Designing a nanobody against a Brucellaceae DUF3303 protein

The target, a DUF3303 domain-containing protein from Brucellaceae: MQSGDKQVFQIQKSFGLELGRFRLKEGMSEAALQEAYQAMVTNHLSKQSGWCGQHLVKLGDGIFLDVAFAQTEDHAKTICASWRDQPVCDTFLAFIEPISMEFGTVL

The starting binder, a nanobody (VHH): EVQLVESGGGVVQPGGSLRLSCAASGFTLSSSAMSWVRQAPGKGPEWVSWIVGKRGNTFYADSVKGRFTISRDNSKNTLYLQMNSLRPEDTALYYCARDISFKYPGQFDYSSQGTLVTVSS

The site spans target strands carrying nonpolar Phe22, Ile96, Pro98, Met101 and Phe103, along with charged Glu18, Arg23, Asp66 and Glu97. Target helices contribute Lys77, Cys80, Trp83, Asp90 and Leu93, and a loop adds Arg84 and Asp85. Numbering runs sequentially along each chain and follows no antibody scheme.

Structures and outcomes alike are computed rather than measured, with each change in binding reflecting how a model judges that variant's interface. Each round makes a mutation in the running best, which at first is the starting nanobody.

Q: Round 1 changes binder tyrosine 104 to phenylalanine. What does removing the hydroxyl do?

A: It brings a large predicted gain, and this variant becomes the running best. Tyr104 hydrogen-bonds to target Asp66 and lies against Glu18 as well as nonpolar residues. Phe104 leaves those acids and target Phe92, keeps Gly20, Phe22, Ile96 and Met101, and reaches Arg21, Leu93 and Pro98. Without its hydroxyl, the ring probably settles more fully into the nonpolar patch. Elsewhere, binder Ser31 gains a backbone hydrogen bond with target Arg84, binder Lys103 meets target Met101, and binder Trp50 loses touch with target Pro98.

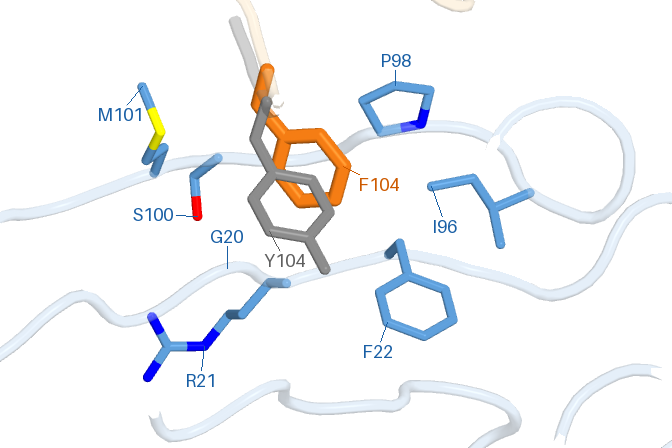
Tyrosine 104 to phenylalanine, with the old side chain gray, the new one orange, and target residues including Phe22, Ile96, Pro98 and Met101 blue. In every panel, a dashed line is a polar contact in that particular model; only those that persist from model to model count as bonds in the text.

Q: Round 2 changes binder phenylalanine 102 to proline. How does the design fare?

A: It is far less likely to bind, by the model, so Phe102 stays. That residue rests against target Ala81, Trp83 and Arg84, and its backbone hydrogen-bonds to the backbone of target Cys80. Proline lacks both an aromatic ring and an amide hydrogen, and it restricts the loop's shape. Any of these could matter, but the variant has no reliable placement to inspect.

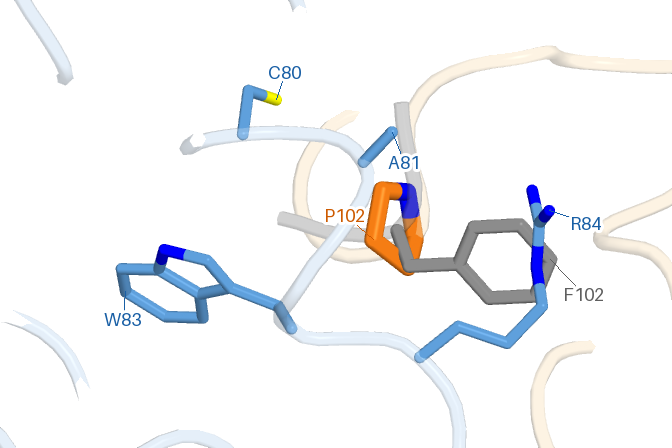
Phenylalanine 102 to proline, beside target Cys80, Ala81, Trp83 and Arg84.

Q: What follows when round 3 changes binder glutamine 107 to valine?

A: A large predicted loss follows, and the running best is unchanged. Gln107 lies against target Met101 and Phe103, whereas the valine variant cannot be positioned with confidence. Valine is shorter and branches next to the backbone, so it may fall short of that surface or strain the loop.

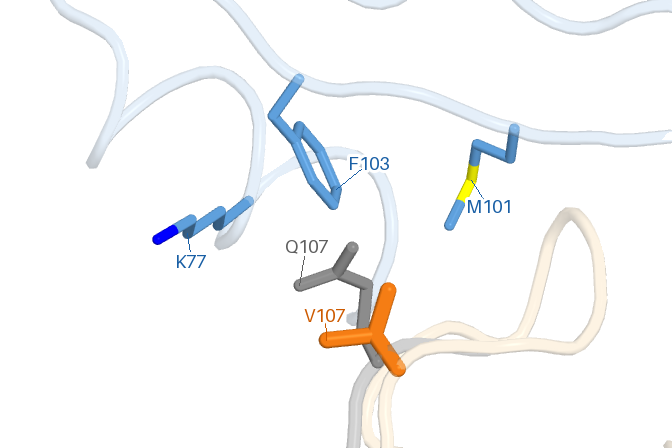
Glutamine 107 to valine, near target Lys77, Met101 and Phe103.

Q: Round 4 changes binder arginine 55 to asparagine. What comes of removing this charge?

A: The mutation is expected to help and is carried forward. Arg55 forms a salt bridge with target Asp90, which Asn55 only grazes. Meanwhile, binder Gln107 picks up target Lys77, and binder Lys103 parts from target Met101. Salt bridges can be worth little when water competes for the charges, but these contacts do not clearly explain the gain.

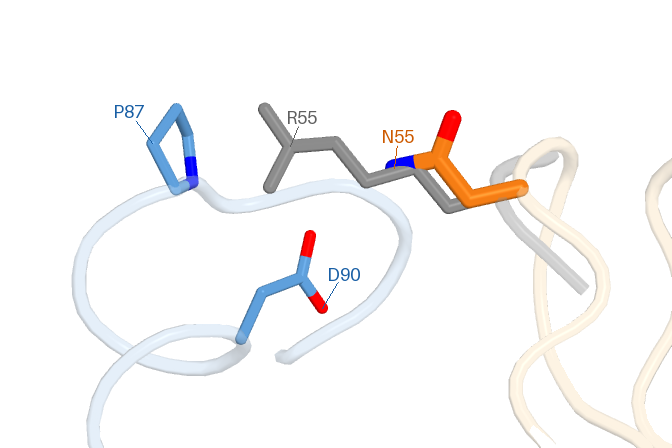
Arginine 55 to asparagine, with target Pro87 and Asp90.

Q: Next door, round 5 changes binder lysine 54 to asparagine. What is the effect?

A: The model makes binding far less likely, so Lys54 remains. It lies against target Asp85 and makes a backbone hydrogen bond with it. The variant's contacts are too uncertain to read, though a short, neutral side chain plausibly gives up both packing and attraction to that acid.

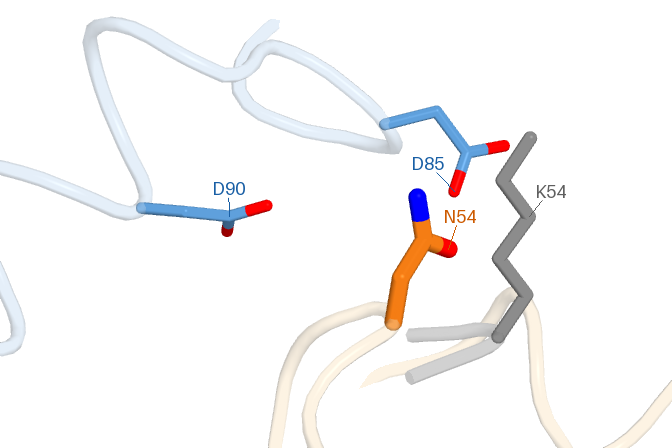
Lysine 54 to asparagine, near target Asp85 and Asp90.

Q: Round 6 changes binder phenylalanine 102 to proline, now with Asn55 present. What happens?

A: The predicted loss is again large, and the mutation is dropped. Phe102 still has its backbone bond to target Cys80 and its contacts with Ala81, Trp83 and Arg84, while proline yields no dependable complex. Asn55 apparently does nothing to compensate.

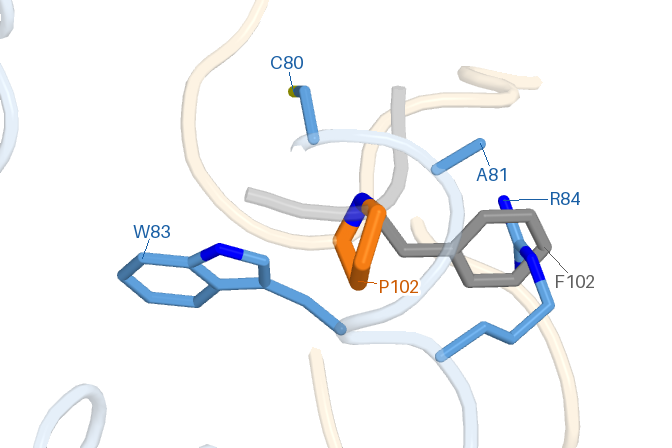
Phenylalanine 102 to proline, shown with target Cys80, Ala81, Trp83 and Arg84.

Q: Round 7 changes binder glutamine 107 to tryptophan. How does a large ring do here?

A: It is expected to hurt badly, leaving the running best as it is. Gln107 now touches target Lys77 and Phe103. Tryptophan may be too bulky to sit beside them, although the model offers no trustworthy arrangement to confirm this.

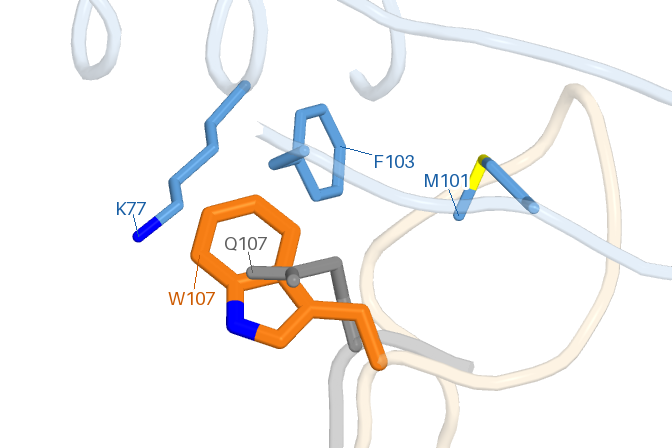
Glutamine 107 to tryptophan, beside target Lys77, Met101 and Phe103.

Q: Round 8 changes binder glutamine 107 to leucine. How does this side chain compare?

A: The design is more likely to bind, by the model, and Leu107 joins the running best. Its target partners are still Lys77 and Phe103, so the difference may lie in the quality of the fit. Leucine is close to glutamine in size but nonpolar, which probably suits the aromatic ring and the lysine's hydrocarbon stem. It also reaches farther than valine before branching.

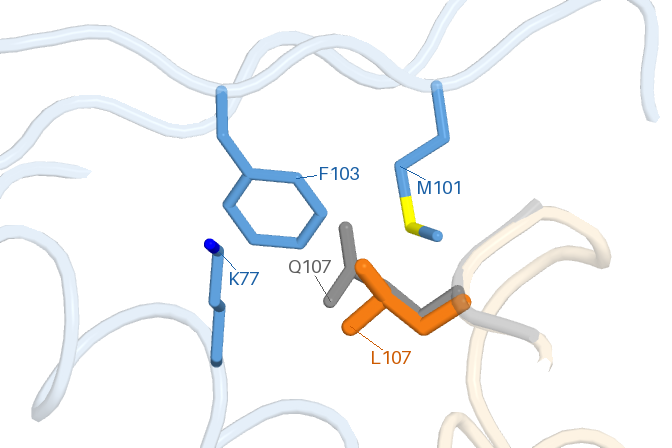
Glutamine 107 to leucine, beside target Lys77, Met101 and Phe103.

Q: What is the result when round 9 changes binder phenylalanine 102 to glutamine?

A: The result is a large predicted loss, and Phe102 is kept. In the running best it contacts target Trp83 and Arg84 and bonds to the Cys80 backbone. Glutamine could in principle make that backbone bond, yet the model cannot place the variant reliably. This suggests that the ring itself matters.

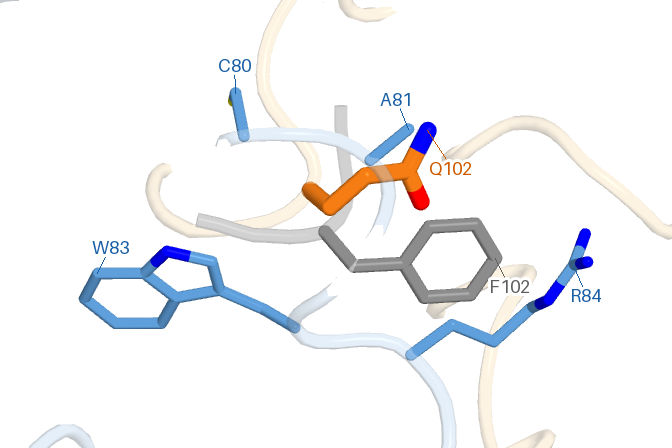
Phenylalanine 102 to glutamine, near target Cys80, Ala81, Trp83 and Arg84.

Q: Round 10 changes binder serine 31 to tyrosine. What does the added size do?

A: Binding becomes far less likely, by the model, so Ser31 stays. Serine hydrogen-bonds with target Arg84 through both backbone and side chain, while tyrosine keeps only the backbone bond. Binder Phe59 also loses contact with target Leu93. Tyrosine's hydroxyl probably sits too far out to stand in for serine's, and its bulk may shift the binder.

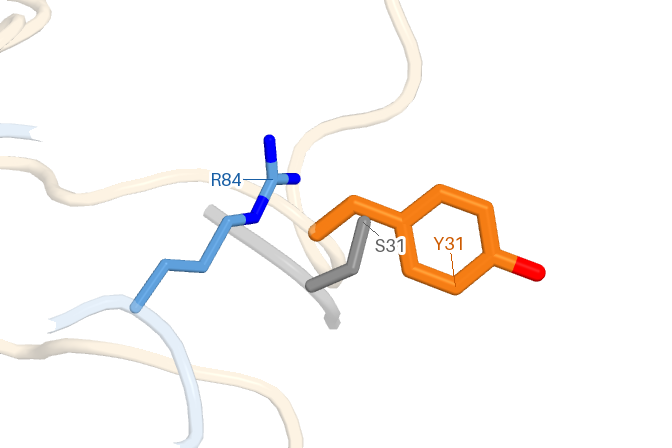
Serine 31 to tyrosine, next to target Arg84.

Q: Round 11 changes binder phenylalanine 59 to tryptophan. How does one aromatic compare with the other?

A: Tryptophan is expected to hurt and is not carried forward. Both rings rest on target Leu93 and Pro98, so the larger one finds no new partner. The contacts alone do not explain the loss.

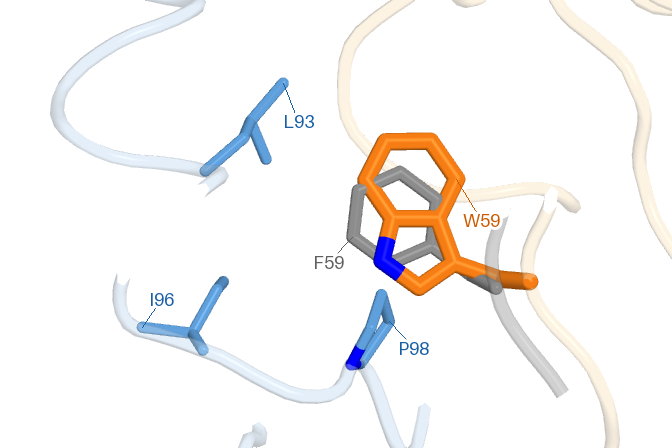
Phenylalanine 59 to tryptophan, with target Leu93, Ile96 and Pro98.

Q: Round 12 changes binder leucine 107 to tyrosine. Which way does the prediction move?

A: It moves to a large predicted loss, and the running best keeps Leu107. Tyr107 still touches target Lys77 and Phe103 and adds a hydrogen bond to Lys77. Binder Phe102 also gains contact with target Ala81, and binder Lys103 packs against target Asp66. These additions do not account for the outcome. Together with the tryptophan result, the loss suggests that a large aromatic fits poorly here.

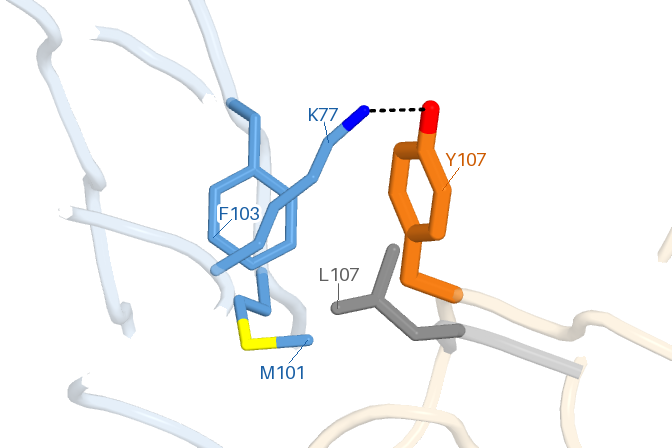
Leucine 107 to tyrosine, near target Lys77, Met101 and Phe103.

Q: Round 13 changes binder phenylalanine 104 to tyrosine. How does the original residue do alongside Asn55 and Leu107?

A: It is expected to hurt greatly, so Phe104 is retained. Phenylalanine nestles among target Gly20, Phe22, Leu93, Ile96, Pro98 and Met101, whereas this tyrosine variant has no well-defined placement. In line with round 1, a hydroxyl seems unwelcome in these nonpolar surroundings.

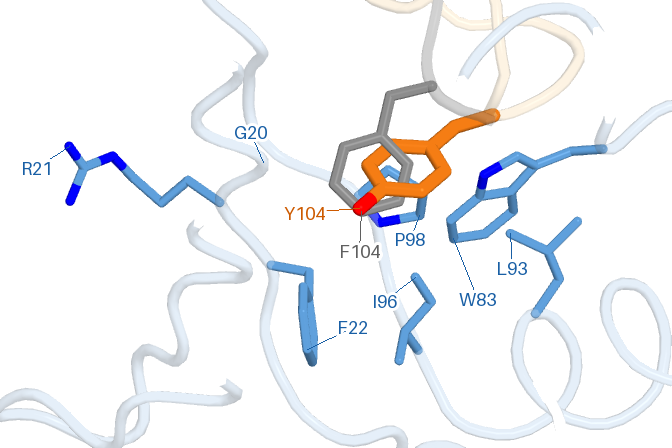
Phenylalanine 104 to tyrosine, among target Gly20, Phe22, Trp83, Leu93, Ile96 and Pro98.

Q: Round 14 changes binder phenylalanine 102 to proline, this time with Leu107 present. What is the outcome?

A: The variant is far less likely to bind, by the model, and is set aside. No credible complex emerges. As before, proline probably sacrifices the ring's packing against target Trp83 and Arg84 and may disturb the backbone bond to Cys80.

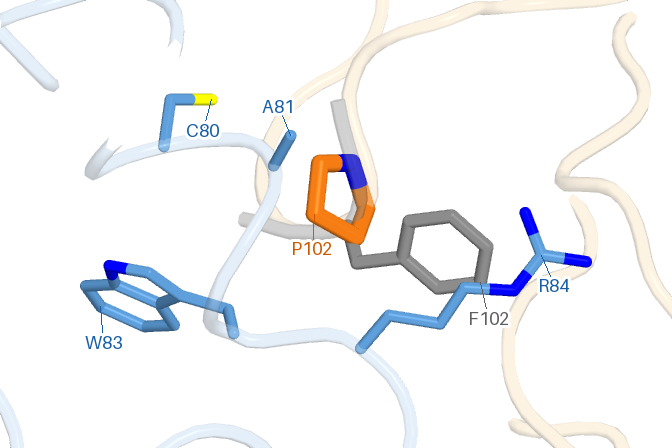
Phenylalanine 102 to proline, alongside target Cys80, Ala81, Trp83 and Arg84.

Q: Round 15 changes binder phenylalanine 102 to glutamate. What does a negative charge do here?

A: It gives a large predicted loss, and the running best stands. Glutamate might conceivably pair with target Arg84, but the model finds no convincing arrangement. Like glutamine, it seems a poor substitute for an aromatic ring against target Trp83 and Arg84.

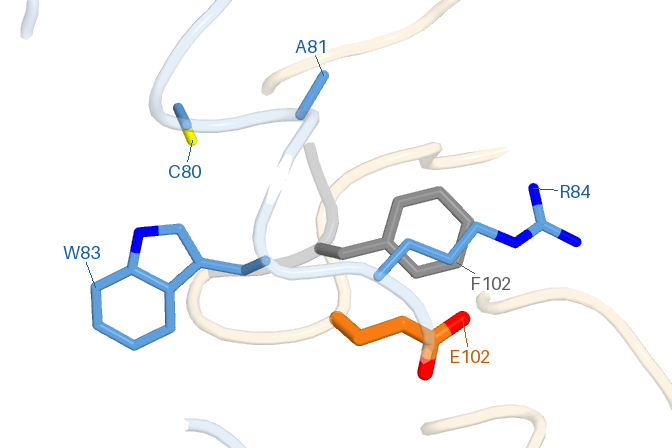
Phenylalanine 102 to glutamate, beside target Cys80, Ala81, Trp83 and Arg84.

Q: Round 16 changes binder lysine 103 to arginine. What happens when the charge stays and the shape changes?

A: The mutation is expected to hurt severely, so Lys103 stays. Lysine forms salt bridges with target Glu18 and Asp66 and lies against Cys80 and Trp83. The arginine variant's position is uncertain, but its broad, flat tip may not fit where lysine's compact amino group does.

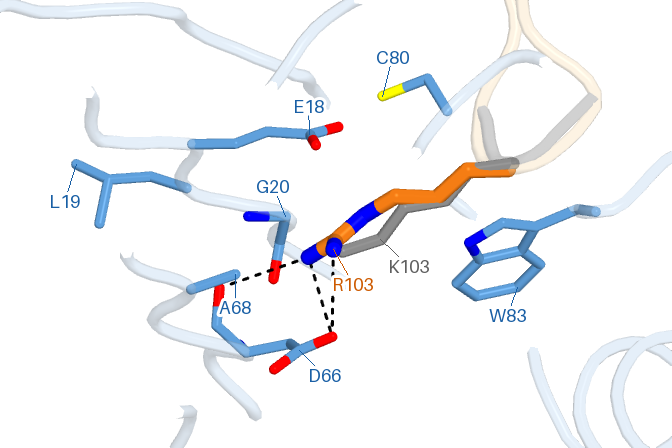
Lysine 103 to arginine, among target Glu18, Asp66, Cys80 and Trp83.

The best design overall combines tyrosine 104 to phenylalanine, arginine 55 to asparagine and glutamine 107 to leucine. By the model, it is far more likely to bind than the starting nanobody, and its interface is predicted with confidence.

Its sequence: EVQLVESGGGVVQPGGSLRLSCAASGFTLSSSAMSWVRQAPGKGPEWVSWIVGKNGNTFYADSVKGRFTISRDNSKNTLYLQMNSLRPEDTALYYCARDISFKFPGLFDYSSQGTLVTVSS

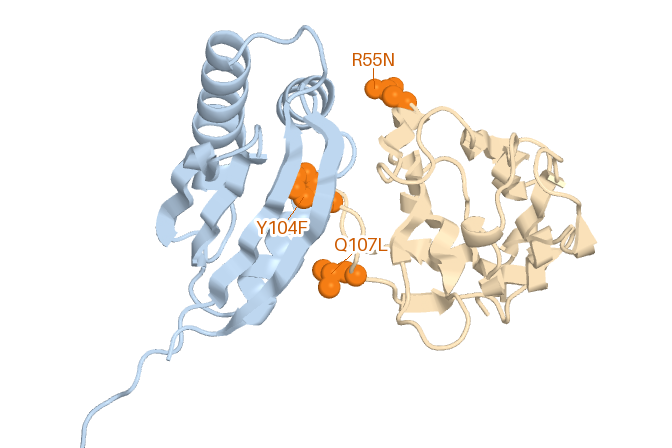
The whole final complex, with the target pale blue, the binder pale orange, and the side chains that differ from the start as orange spheres.

Against this target, the predictions favor an interface carried by binder positions 102 to 107. They favor phenylalanine at 102 against target Trp83 and Arg84, with its backbone bonded to Cys80, and lysine at 103 to reach target Glu18 and Asp66. Position 104 does best with a hydroxyl-free ring on the nonpolar patch around target Phe22 and Ile96. Position 107 does best with medium-sized, nonpolar leucine beside target Lys77 and Phe103.

Around that core, the predictions favor binder Ser31 at target Arg84, binder Lys54 at target Asp85, and binder Phe59 on target Leu93 and Pro98. At binder position 55, neutral asparagine is preferred to a salt-bridging arginine. Binder Asp62 and Lys65 pair with target Arg23 and Glu97, respectively, and binder Pro105 touches target Pro98, though no mutation tests their importance.

The binder substitutions to avoid, by the model, are proline, glutamine or glutamate at 102, arginine at 103, tyrosine at 104, and valine or large aromatics at 107, along with tyrosine at 31, asparagine at 54 and tryptophan at 59. Overall, the predictions appear to favor side chains that match the local size and polarity over extra bulk or extra contacts.